Biochemist: The target is the transcription antitermination protein NusB from Alphaproteobacteria: MSVAVGAHSGREAARLMAVQALYQMDIAATPLEKIIEEFNTYRLAFPIETADGPVETVDAKDNFLDADRDHFEALLRGVVDEQRQIDKAINDLLREGWVLRRLDITLRAIMRAGTFELMFCKDIPAKVCISEYTSMAHAYFNAPEAGMANAIFEKIANSVRP

The starting binder is a nanobody, numbered sequentially along its chain: QVQLVESGGGLVQAGGSLRLSCAASGRASDILLVGWFRQAPGKEREIVGAIFVHFRIAYYADSVRGRVTISRDYAQNTVYLQMNSLKPEDTAVYYCAAAQKRGFLFFYYPKAYAYWGQGTQVTVSS

Structural biologist: Every structure and outcome here comes from computational prediction, with nothing measured at the bench.

Biochemist: Is the K101V/R102Y variant expected to keep, gain or lose binding?

Structural biologist: It is likely to lose binding, so the starting design remains the parent. There, CDR3 residues Lys101 and Arg102 rest against the target's Tyr140 and Phe141, respectively. Their long, flexible side chains may suit that aromatic patch, but the variant cannot be placed reliably, and neither substitution can be blamed alone.

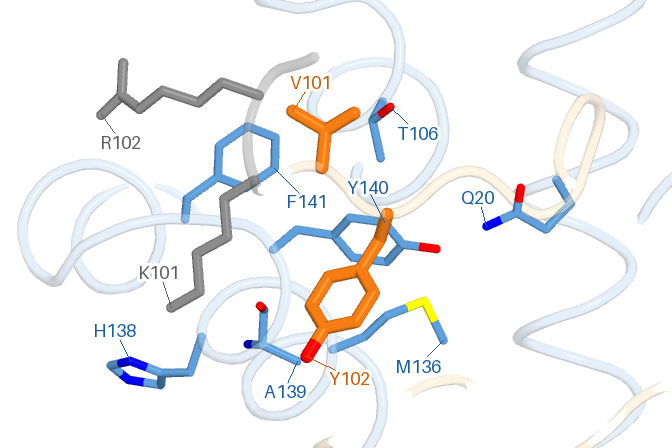
K101V/R102Y overlaid on the parent's pose near target Tyr140 and Phe141, with old side chains gray, new ones orange and target residues blue. Each close-up shows one of several predicted models, with close polar atoms joined by dashes; a bond that most other predictions lack is treated as absent in the text.

Biochemist: Any predicted binding benefit from F55L/L105P?

Structural biologist: Yes, a large predicted benefit, and both substitutions carry forward. In CDR2, Leu55 keeps the phenylalanine's contacts with target Met136 and Ala139, while giving up Leu16 and a backbone hydrogen bond to His8. In CDR3, Pro105 still meets target Tyr23, adding Tyr140 and a backbone hydrogen bond to Gln20. Binder Arg102 also gains a main-chain hydrogen bond with target Tyr140. Proline may steady the loop, though I cannot divide the credit.

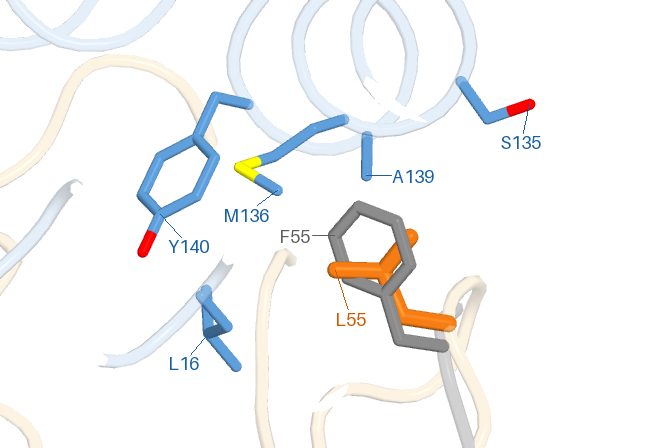
F55L beside target Leu16, Met136 and Ala139.

Biochemist: Is the L32Y variant modelled as a stronger binder?

Structural biologist: No, as a weaker one. Leu32 in CDR1 lies against target Ala139 and Tyr140, whereas tyrosine retains only Tyr140. The larger ring probably fits less snugly against this helix, so leucine stays.

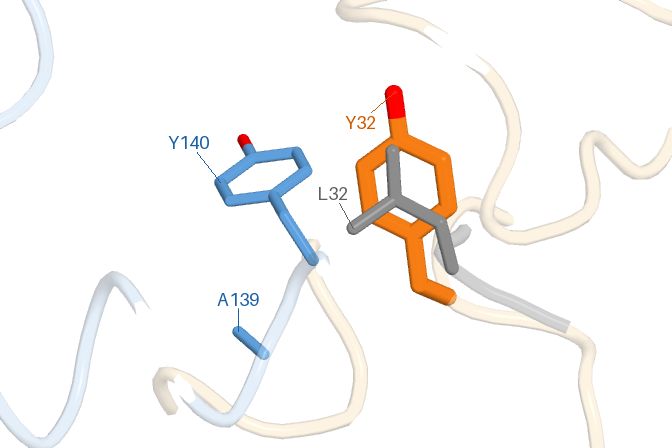
L32Y beside target Ala139 and Tyr140.

Biochemist: Should F52Y make the nanobody stickier?

Structural biologist: Yes, it is predicted to be stickier, and it becomes the parent. This CDR2 ring still sits against target Leu16, and now hydrogen-bonds to Gln20. The hydroxyl seems to add a polar partner without sacrificing packing. Meanwhile, binder Pro105 gains a backbone hydrogen bond to target Tyr140, and binder Phe106 trades target Tyr23 and Gln24 for Phe39 and Tyr42.

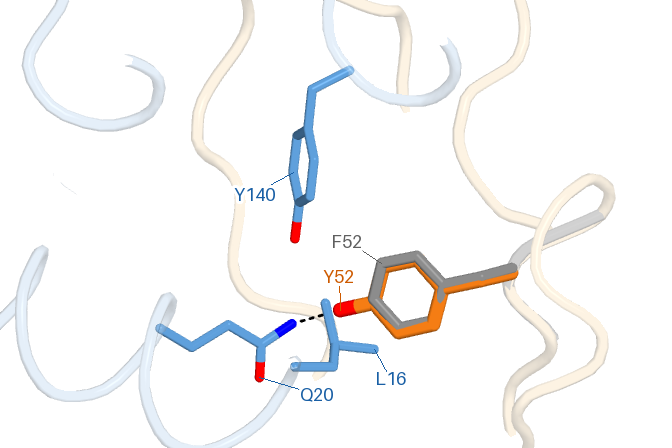
F52Y with target Leu16, Gln20 and Tyr140.

Biochemist: Suppose I say Y52N would impair recognition of the target. True?

Structural biologist: True, predicted recognition is severely impaired, and no dependable binding arrangement emerges. Asparagine can form hydrogen bonds, but is probably too short to cover target Leu16 and reach Gln20 as tyrosine does. The parent keeps Tyr52.

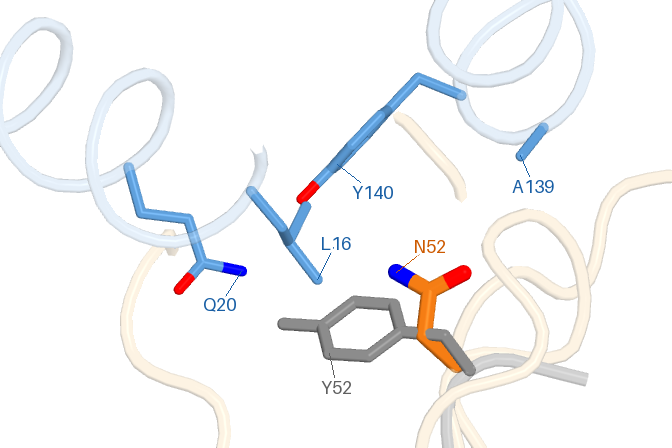
Y52N overlaid on the parent's pose near target Leu16 and Gln20.

Biochemist: Would you expect L55Y/Y108N to keep, gain or lose binding?

Structural biologist: I would expect a large loss, so the parent stands. Tyr55 retains most of leucine's contacts and hydrogen-bonds to the backbone of target Met136, but loses Ser135. In CDR3, Asn108 only grazes target Tyr42, which Tyr108 leans on. Binder Pro105 also loses its contact with target Tyr23 and its hydrogen bond to Tyr140. Either extra bulk at 55 or the missing ring at 108 could be responsible.

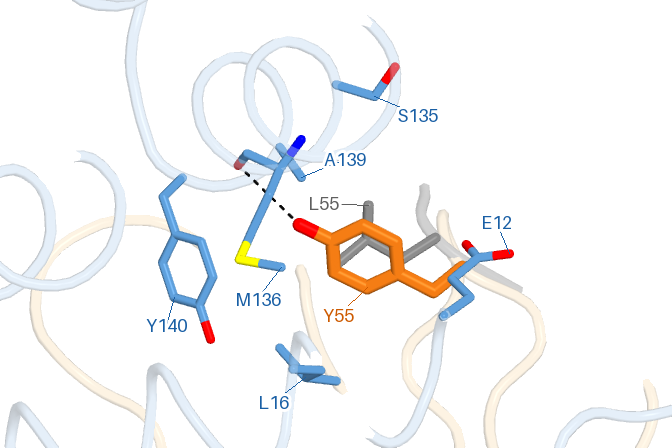
L55Y beside target Leu16, Ser135, Met136 and Ala139.

Biochemist: Does L32M/K101M bring any computed benefit?

Structural biologist: None. It is a serious predicted liability and is dropped. In the parent, Leu32 and Lys101 both contact target Ala139 and Tyr140, and the lysine hydrogen-bonds to Asn142 and the His138 backbone. Methionine lacks the amino group for those bonds, which may matter, but the variant's placement is too uncertain to show what either substitution does.

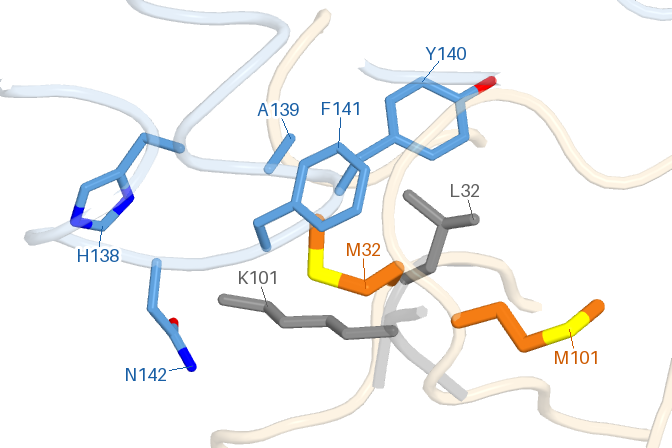
L32M/K101M overlaid on the parent's pose near target His138, Ala139, Tyr140 and Asn142.

Biochemist: Is L32I/F106V predicted to bind more strongly?

Structural biologist: No, the prediction is much weaker binding, and neither is kept. Ile32 holds target Tyr140 but loses Ala139. Phe106 in CDR3 spans target Gln20, Phe39 and Tyr42, while the smaller valine meets Gln24 instead. Binder Lys101 also loses its hydrogen bond to target Asn142. Poorer packing in either loop could explain the decline.

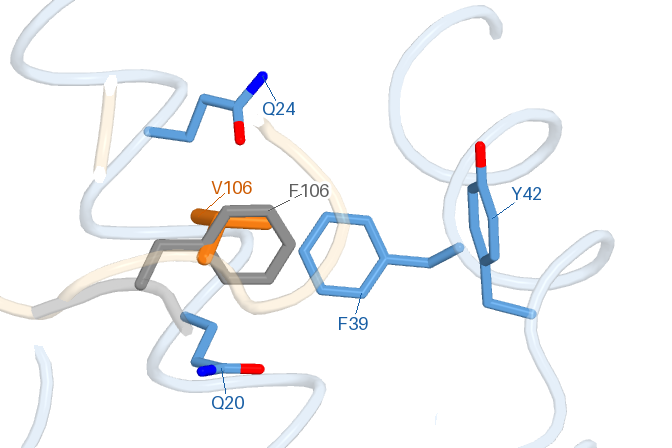
F106V among target Gln20, Gln24, Phe39 and Tyr42.

Biochemist: Does Y59F make the modelled binder stickier?

Structural biologist: No, it is computed to be less sticky, so tyrosine stays. Tyr59 in CDR2 only brushes target Arg43 and Leu44. Phenylalanine settles against Leu16 and Leu44, but the nanobody shifts. Its Tyr60 gains a main-chain hydrogen bond with target Arg43, while its Ile57 leaves target Ala13 and Leu44 and its Pro105 loses the bond to Tyr140. Closer local packing apparently costs more elsewhere.

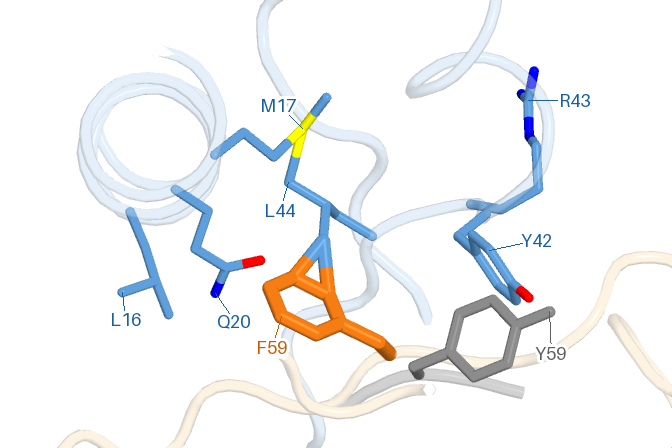
Y59F near target Leu16, Arg43 and Leu44.

Biochemist: True or false: Y52L/Y108K would impair recognition?

Structural biologist: True, and badly, according to the prediction, which finds no trustworthy complex. Leucine cannot reproduce Tyr52's hydrogen bond to target Gln20, and lysine replaces the ring lying on target Tyr42 with a flexible, charged chain. Either could hurt, and both tyrosines remain.

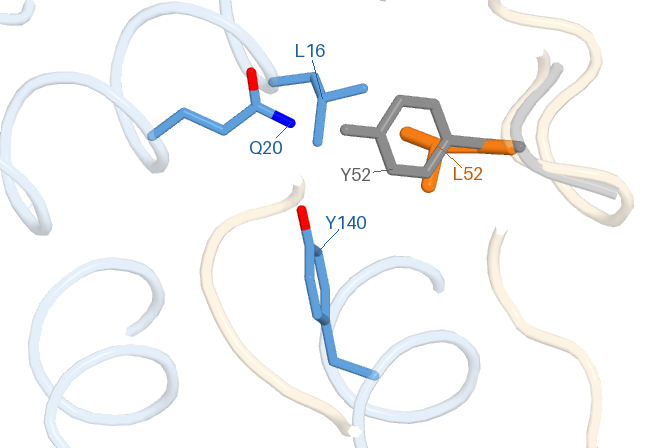
Y52L overlaid on the parent's pose near target Leu16, Gln20 and Tyr140.

Biochemist: Is R56Y likely to keep, gain or lose binding?

Structural biologist: It is predicted to lose a great deal, so arginine stays. Arg56 in CDR2 merely skims target Ala45, Phe46 and Pro47, yet the tyrosine variant has no reliable placement. The contacts do not explain this result.

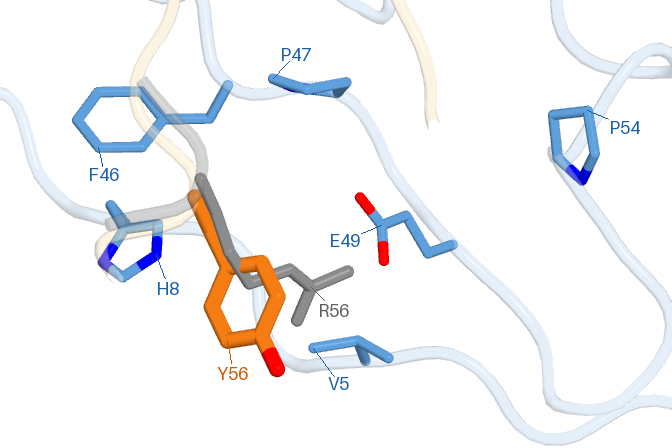
R56Y near target His8, Phe46, Pro47 and Glu49.

Biochemist: Any expected benefit from F104Y?

Structural biologist: No predicted benefit and no harm, and the parent keeps Phe104. Either ring at this CDR3 position rests on target Tyr23. The hydroxyl gains no evident partner, which may be why the same substitution helps at 52 but is neutral here.

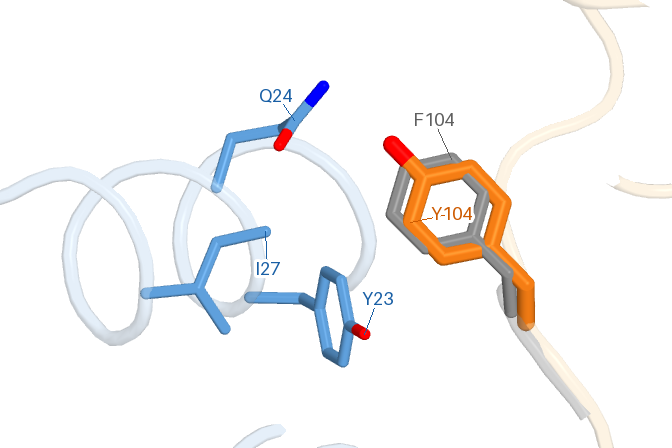
F104Y beside target Tyr23, Gln24 and Ile27.

Biochemist: Does L55I come out as a stronger binder in the predictions?

Structural biologist: No, it is predicted to be far weaker, and leucine stays. In the current parent, Leu55 nestles among target Leu16, Ser135, Met136 and Ala139. Isoleucine retains only Leu16 and Ser135. The side chains are equal in size and similarly hydrophobic, so branching nearer the backbone probably spoils the fit.

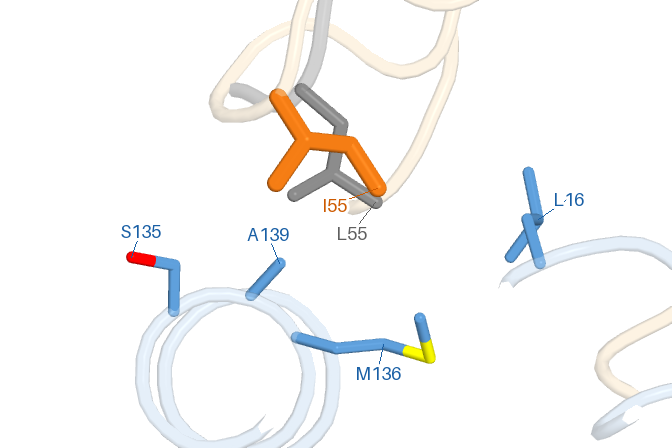
L55I among target Leu16, Ser135, Met136 and Ala139.

Biochemist: Would R56I/A58I be expected to make it stickier?

Structural biologist: No, far less sticky by prediction, so it is set aside. The parent's Ala58, in CDR2, pairs its backbone with target Ala45, beside Arg56's light contacts. Bulky isoleucines might disturb that pairing, but there is no credible complex to inspect. Replacing Arg56 alone with tyrosine also hurts, so A58I need not be the cause.

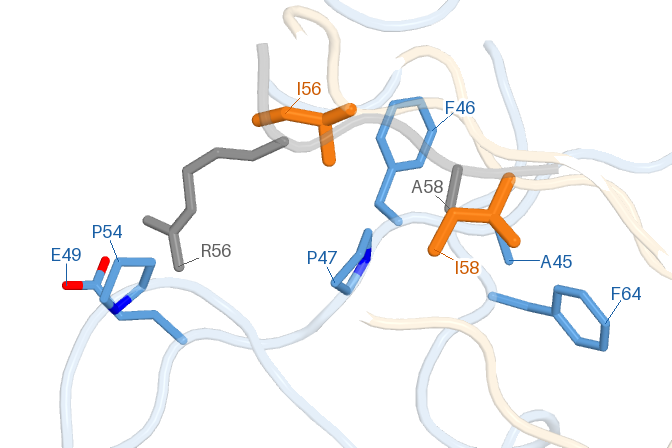
R56I/A58I near target Ala45, Phe46 and Pro47.

Biochemist: F107S would impair recognition of the target. True?

Structural biologist: Not true; predicted recognition stays about steady, and the parent is unchanged. Phe107 in CDR3 lies against target Tyr42 and Leu44, while serine hardly reaches Tyr42. New contacts elsewhere may compensate, including binder Ala58 with target Pro47 and binder Tyr59 with target Leu44.

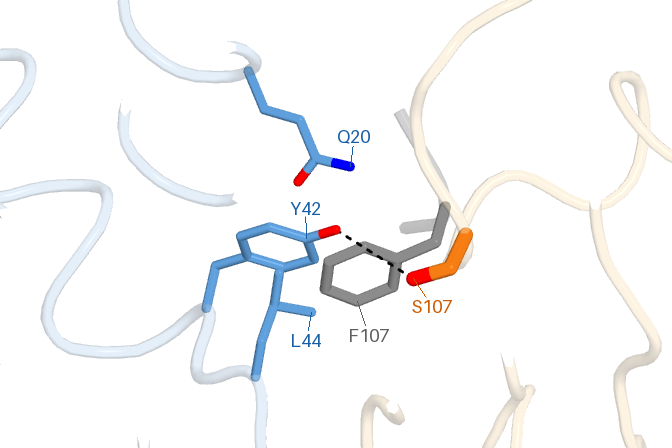
F107S near target Gln20, Tyr42 and Leu44.

Biochemist: And is I57T/F106L expected to keep, gain or lose binding?

Structural biologist: It is expected to lose binding heavily and is not adopted. The parent's Ile57, in CDR2, fits against target Ala13, Leu16 and Leu44, a hydrophobic patch that may suit the smaller, polar threonine poorly. Leu106 lacks the ring that meets target Gln20, Phe39 and Tyr42. The variant cannot be positioned with confidence, and either substitution could account for that.

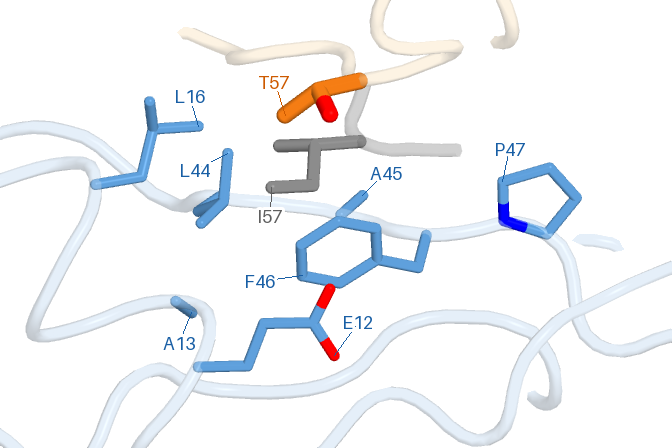
I57T among target Ala13, Leu16 and Leu44.

Biochemist: Which design is best overall?

Structural biologist: The F52Y/F55L/L105P variant, which has a confidently modelled interface and is predicted to bind far better than the start: QVQLVESGGGLVQAGGSLRLSCAASGRASDILLVGWFRQAPGKEREIVGAIYVHLRIAYYADSVRGRVTISRDYAQNTVYLQMNSLKPEDTAVYYCAAAQKRGFPFFYYPKAYAYWGQGTQVTVSS

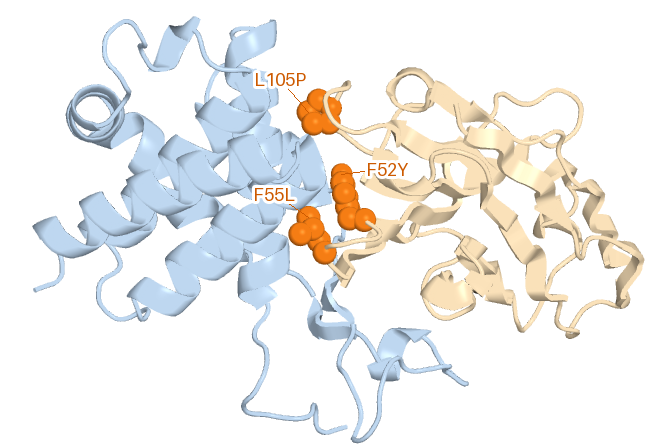
The whole final complex, with the target pale blue, the binder pale orange and the F52Y/F55L/L105P side chains as orange spheres.

Biochemist: What does this target want from a binder?

Structural biologist: The predictions favor closely fitted hydrophobic packing supported by hydrogen bonds. In CDR2, the clearest preferences are tyrosine at 52, covering target Leu16 and bonding to Gln20, and leucine at 55, reaching target Met136 and Ala139. In CDR1, Leu32 suits target Ala139 and Tyr140.

Paired substitutions give less direct support for a hydrophobic Ile57, a small Ala58, proline at 105, long, charged Lys101 and Arg102 around target Tyr140, and aromatic rings at 106 and 108 against target Tyr42. There is some freedom elsewhere, since 104 tolerates tyrosine and 107 tolerates serine.

The predictions argue against shrinking residue 52, putting isoleucine at 55, placing tyrosine at 32 or 56, or removing the hydroxyl at 59. Even a conservative substitution, or one at a lightly touching residue, can be costly against this surface.